Designing a minibinder against a bacterial glutaredoxin

A phenylalanine in a loop, just ahead of the active-site cysteines, is the landmark of this binding site. It belongs to the target, a glutaredoxin from Alphaproteobacteria, which is paired here with a helical minibinder of 88 residues.

Target sequence: MANIEVYTTPFCPFCHRAKSLLESKGVSFTEIDVMMEPAKRSEMRERAGGRNTVPQVFIDGRHIGGCDDLTALDRAGGLDPLLGPQE

Starting binder sequence: SEEYDRELREAIAFMFRRFVRMVYKALGEDPGNPDEYVEDFARRMAEKYRRKHPGEEKVTEEVTDRLFDELMPEMREAVLEYRRRQLQ

Modelled complex:
Amino acid sequence: MANIEVYTTPFCPFCHRAKSLLESKGVSFTEIDVMMEPAKRSEMRERAGGRNTVPQVFIDGRHIGGCDDLTALDRAGGLDPLLGPQE
Amino acid sequence: SEEYDRELREAIAFMFRRFVRMVYKALGEDPGNPDEYVEDFARRMAEKYRRKHPGEEKVTEEVTDRLFDELMPEMREAVLEYRRRQLQ
């Protein structure tokens, strides 16, 4: 069972897309809202190699990237193996 | 381009519609049907944003993050104005 973390804000269209993709896989994830939370946004930036945009997706601590990165990984067939067996 | 303009308007409409919902939920009030107001806001703000950033031609994650930061004051004022109109 993968540990999935997504850094988001409430009004972000690409955050919505990333979450929808994960939901389509039937997996649970932790959403970390960084709106008006400078400490959490700094945490995201450090974990994301300096990237400061939302969303940022982490699977088992591994930085996947933003919405485009997650989508590209899925289209390449690399996302499902990281999520493990469907539950 | 026309495609970029549409994408920009759609992103702003997405943001502002959710902002309206958030404000009205916090107030415990009914937002009514803000669709036309949201579309007008998005059209105006997309034009303003394009004039400020003439070299941009694709709505990226950086663009949407910058949109939110730059438009927050406008969204706050616009939702207050929408509420005033509904109360009249």

Every verdict on binding comes from a prediction of the interface, so structures and outcomes alike are computed rather than measured.

In the starting model, binder helix 1 gathers F14, M15, R18, F19 and M22 around that landmark, target F11. Binder helix 3 adds F68 to the cluster, rests T64 on target P13 and F14, and sets E61 and D65 against neighboring parts of the site. Both chains have an F14, so watch which one is meant. Each variant is built on the current lead, the best design so far, and compared with it.

What happens when the binder takes F19M in helix 1 and D65N in helix 3? Predicted affinity increases greatly, and this variant becomes the current lead. Binder M19 lies against target F11, as the phenylalanine did. Binder N65 keeps the contact with target T53 but trades the aspartate's salt bridge with target R41 for a hydrogen bond to the backbone of target V54. Binder T64 also loses touch with target P13. An amide can donate a hydrogen bond where a carboxylate cannot, and flexible methionine may fit better around a ring, but either substitution could account for the gain.

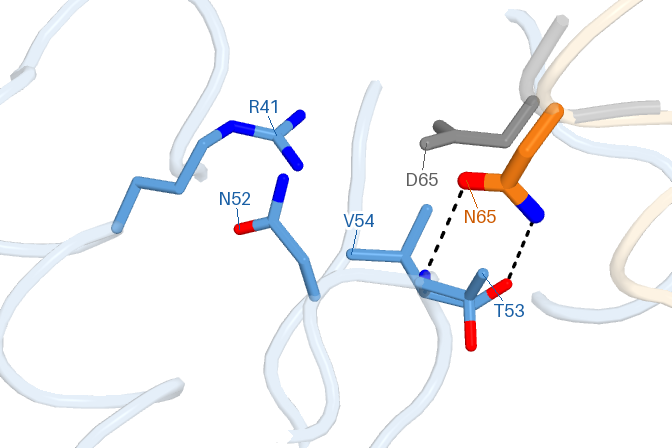
D65N is shown with the old side chain in gray, the new one in orange, and target R41, N52, T53 and V54 in blue. Here and below, any dashes link polar atoms that lie close in one sampled model; the discussion ignores those that don't recur across predictions.

How do two tyrosines fare, F14Y in helix 1 and E61Y in helix 3? The variant ranks far lower and is dropped. In the current lead, binder F14 nestles against target F11, C12, P13 and H16, while binder E61 hydrogen bonds to the backbone of target C67 and D68. The variant cannot be placed reliably, so its contacts are unknown. An added hydroxyl may crowd the first site, and an aromatic ring is probably a poor substitute for a carboxylate at the second.

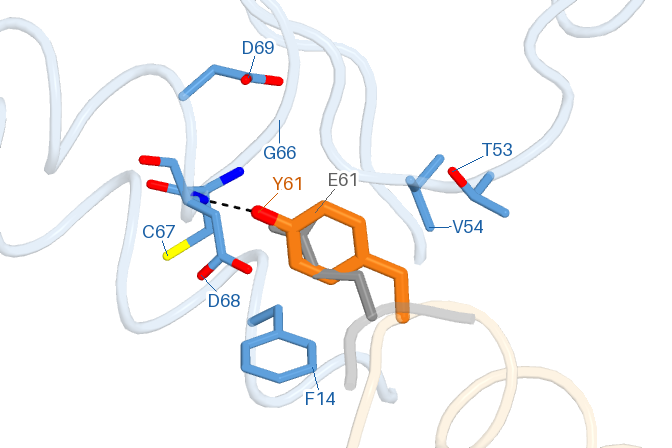
Binder E61Y is shown near target F14, G66, C67 and D68.

What follows from R18V in helix 1 together with V59W in a binder loop? Predicted affinity decreases sharply. Binder V18 retains the arginine's contact with target F11 and adds target P10, while W59 leans on target F14, which the valine only grazed. Binder E7 also gains a salt bridge with target R17. However, binder N65 loses its hydrogen bond to target V54, which may outweigh these additions. More contact does not necessarily make a better design.

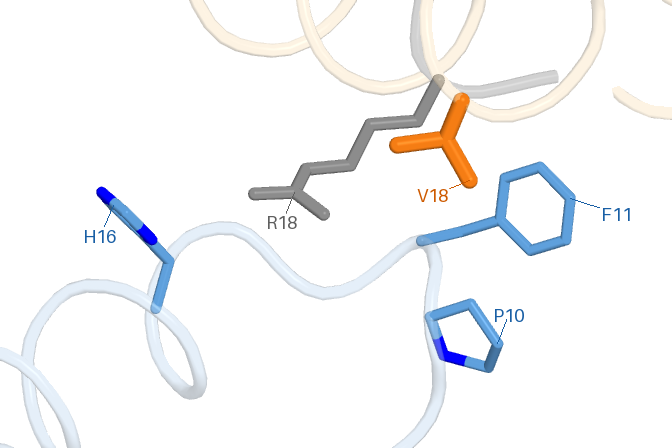
Binder R18V appears beside target P10, F11 and H16.

How does helix 1 respond to A11W and M19Y? The pair is predicted to be strongly deleterious. Binder A11 only brushes target P13 in the current lead, and binder M19 rests on target F11. With both enlarged, the model finds no dependable binding arrangement. The rings may be too bulky for this face of the helix, though neither is tested alone.

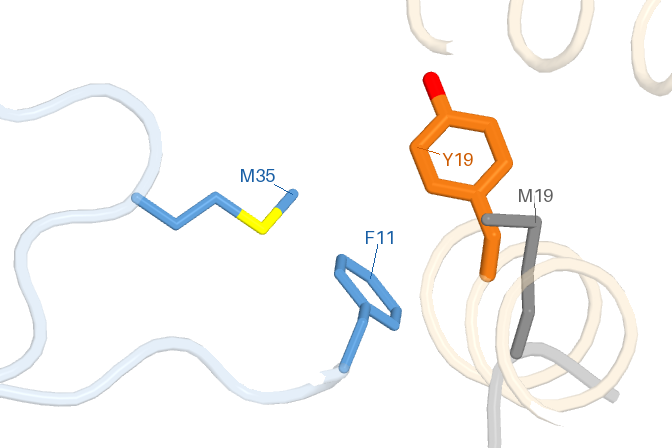
Binder M19Y is drawn with target F11 and M35.

What is the effect of N65W and F68Y, both in helix 3? This variant ranks much worse than the current lead, and its position on the target is uncertain. Tryptophan removes the binder amide that bonds to target V54, and tyrosine adds a polar group to a ring that sits against target F11. Either could plausibly unsettle the helix.

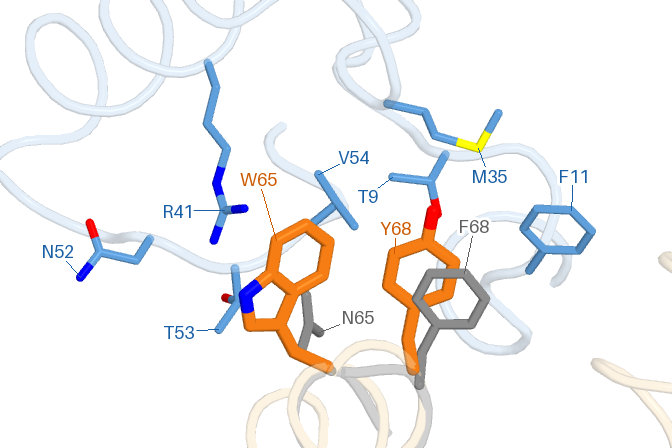
Binder N65W and F68Y are shown among target residues including F11, M35, T53 and V54.

What does T64S do in helix 3? It is predicted to be beneficial, and it joins F19M and D65N in the current lead. Binder S64 touches target F14 just as the threonine did, so the contacts do not explain the gain. Serine keeps the hydroxyl and sheds a methyl group, which might let the helix settle more comfortably against the target ring.

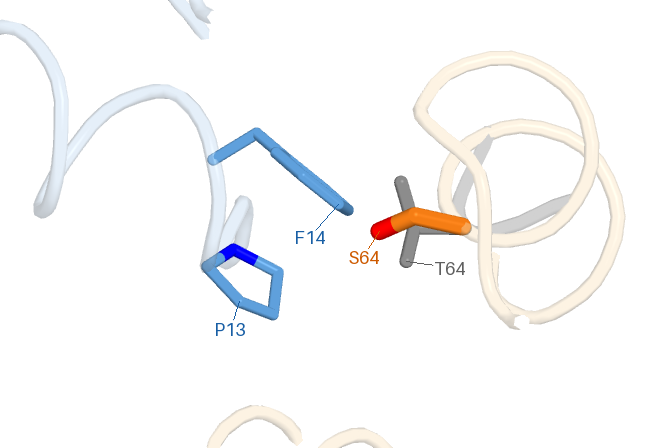
Binder T64S is shown next to target P13 and F14.

Where does L67V, further along helix 3, leave the design? It ranks about the same, and the current lead keeps its leucine. Neither side chain makes a lasting contact with the target, which probably explains why a shorter hydrophobic residue matters so little here.

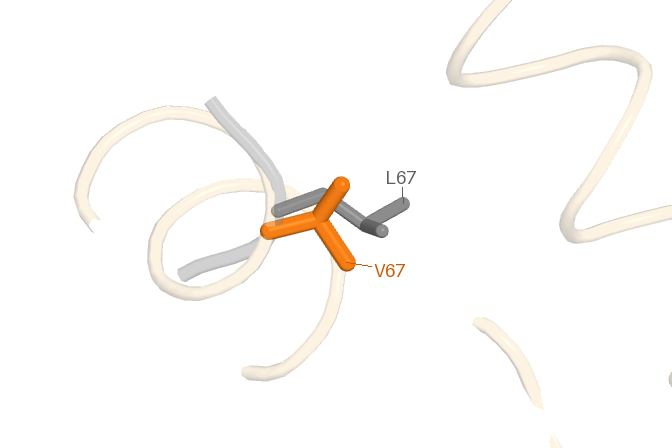
Binder L67V is shown with no target residue close enough to draw.

What comes of pairing E62D with S64M in helix 3? Predicted affinity decreases by a wide margin. Beforehand, binder E62 only skims target T53, and binder S64 meets target F14; afterward, there is no trustworthy model of the complex. A long methionine may not fit where serine does better than threonine, but the shortened acid could also contribute, since aspartate tends to suit helices less well than glutamate.

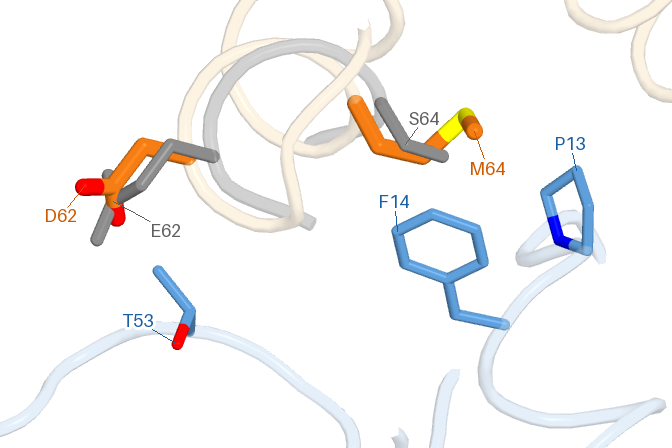
Binder S64M and E62D appear with target P13, F14 and T53.

How do N65F and F68M perform together in helix 3? They rank far lower. Binder M68 still touches target F11, binder F65 lies against target R41 and T53, and binder E62 makes fuller contact with target T53. A phenylalanine side chain cannot reproduce the asparagine's hydrogen bond to target V54, however. That loss is a likely cause, although removing the ring at binder position 68 may also cost something.

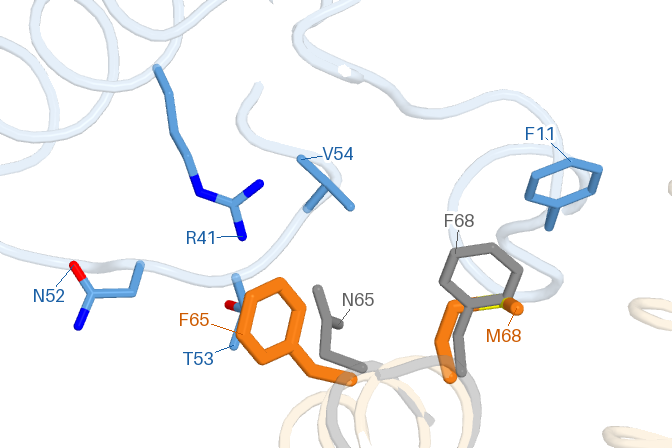
Binder N65F and F68M are drawn with target F11, R41, N52, T53 and V54.

What if helix 1 carries R18V alongside M19N? The combination is predicted to be highly deleterious. In the current lead, binder R18 lies along target F11 and hydrogen bonds to the backbone of target P10. Valine touches both residues but has no side-chain donor for that bond. Binder N19 still reaches target F11, now offering a polar amide to a hydrophobic ring. Both variants containing R18V fare badly, which casts suspicion on it, but each carries a second substitution.

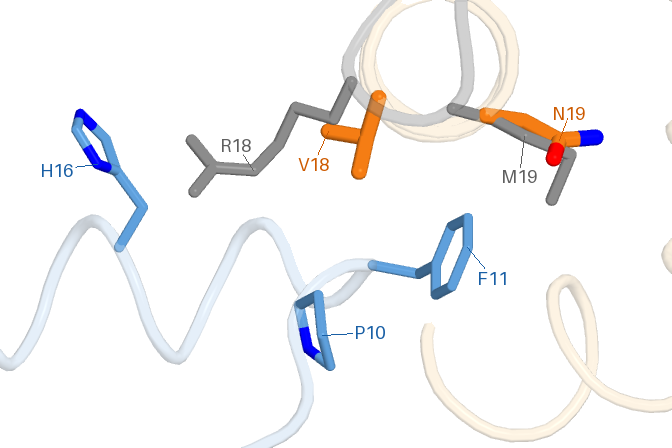
Binder R18V and M19N are shown by target P10, F11 and H16.

How does the design respond to E61T in helix 3? Predicted affinity decreases steeply, and here a single substitution is responsible. Binder T61 keeps the contact with target F14 but gives up the packing against target G66 and C67 and the hydrogen bonds to the backbone of C67 and D68. Those last residues begin a target helix, where exposed backbone NH groups typically welcome a carboxylate. Glutamate appears to have the reach and charge for this spot, despite the like charge of target D68 nearby.

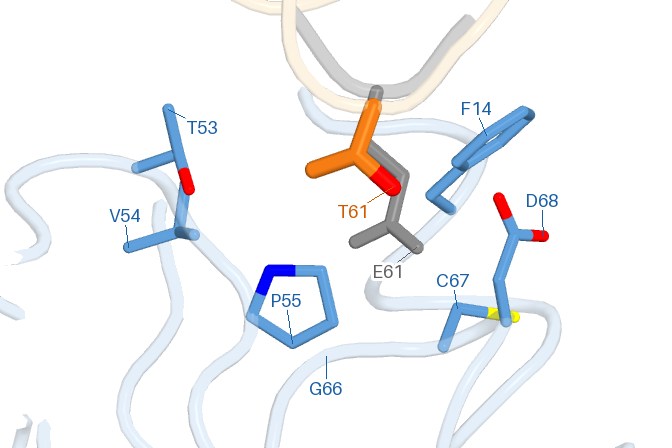
Binder E61T is shown with target residues including F14, G66, C67 and D68.

What results from A11I in helix 1 plus N65Y in helix 3? The variant ranks much worse. Binder I11 now presses on target P13, binder Y65 hydrogen bonds to target R41, and both Y65 and binder E62 touch target T53. Yet the bond to the backbone of target V54 is gone, and binder F14 parts from target F11. The larger side chains may shift the binder, gaining new contacts at the expense of more useful ones.

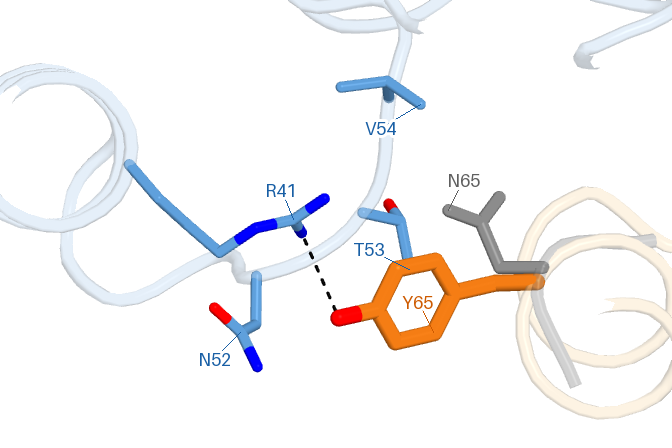
Binder N65Y appears with target R41, N52, T53 and V54.

What does A78G, toward the far end of helix 3, do to the ranking? It is predicted to be neutral and is not carried forward. Neither the alanine nor the glycine consistently touches the target. Glycine generally destabilizes helices, but no such cost is evident in this comparison.

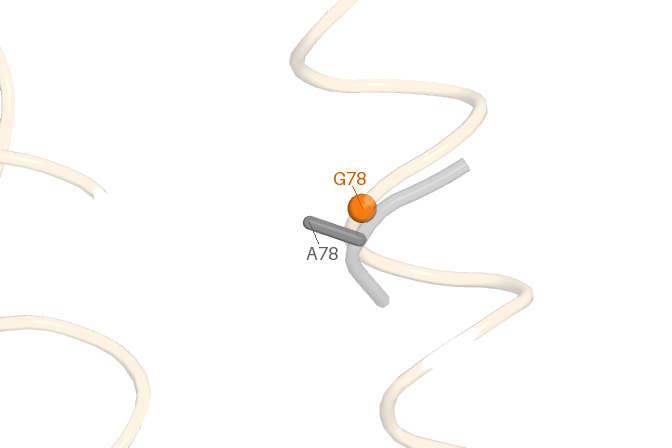
Binder A78G is shown without target residues, as none lies near enough to draw.

How do F14S and M19A affect helix 1? This variant ranks far below the current lead and has no reliable placement on the target. Serine removes the binder ring that spans target F11, C12, P13 and H16, and alanine trims a side chain that meets target F11. Together they probably leave too little hydrophobic surface to cover this patch.

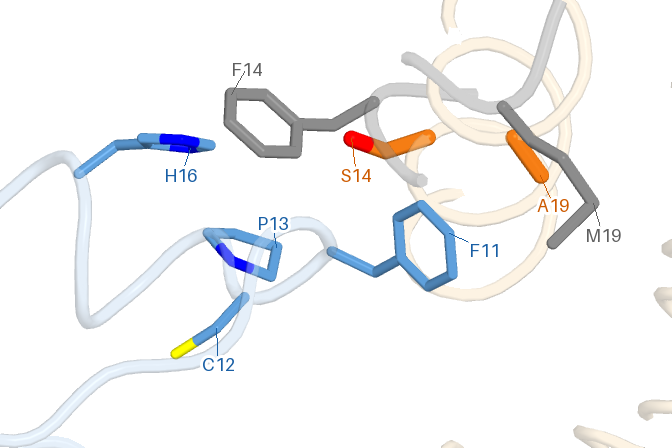
Binder F14S and M19A are drawn beside target F11, C12, P13 and H16.

What happens with F14R in helix 1 and E61D in helix 3? The pair is predicted to be severely deleterious. The model does not settle on a convincing complex, so only the old contacts offer clues. Arginine brings a charge to the largely nonpolar patch around target P13. Aspartate keeps the glutamate's charge but is one carbon shorter, and may fall short of the backbone of target C67 and D68.

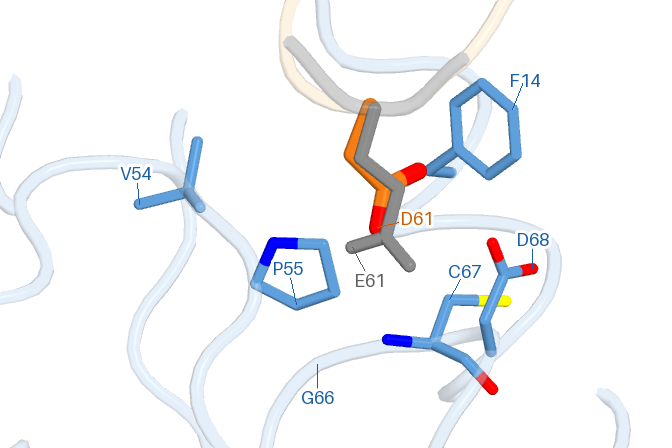
Binder E61D, with the variant laid onto the earlier design's pose, is shown near target F14, G66, C67 and D68.

Where do S64I and N65Y in helix 3 place the design? It ranks much lower, and its binding geometry is left unresolved. Isoleucine puts a branched side chain where serine meets target F14, and tyrosine replaces the amide that bonds to target V54. Crowding would fit the other variants at these binder positions, though the two effects cannot be separated.

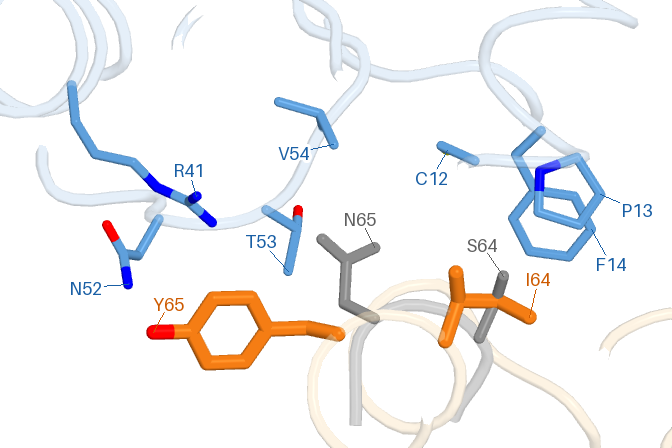
Binder S64I and N65Y appear with target residues including P13, F14, R41, T53 and V54.

The best design overall carries F19M, T64S and D65N. It ranks far higher than the starting design, and its interface is predicted with confidence.

Final binder sequence: SEEYDRELREAIAFMFRRMVRMVYKALGEDPGNPDEYVEDFARRMAEKYRRKHPGEEKVTEEVSNRLFDELMPEMREAVLEYRRRQLQ

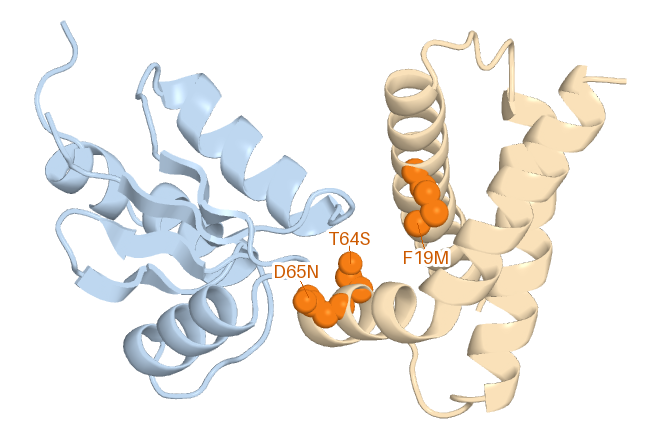
The whole final complex is shown with the target in pale blue, the binder in pale orange, and the side chains that differ from the start as orange spheres.

Against this target, the predictions favor a hydrophobic cradle around target F11 and P13, built from binder F14, M15, M19, M22 and F68. Binder R18 adds a long side chain that both lines the cradle and bonds to the backbone of target P10. On binder helix 3, they favor polar groups that reach the target's backbone: glutamate at position 61 for target C67 and D68, and asparagine at 65 for target V54. A small serine suits binder position 64, next to target F14. The evidence is most direct for binder positions 61 and 64, where single substitutions isolate the effect, while 67 and 78 tolerate the changes tried.

The predictions disfavor shortening binder E61, along with variants that put aromatic rings at 65, add bulk at 11 or 64, replace F14, R18 or F68, or make 19 small or polar. Most of those warnings rest on paired substitutions. Taken together, they suggest avoiding extra packing whenever it costs a hydrogen bond to the target's backbone.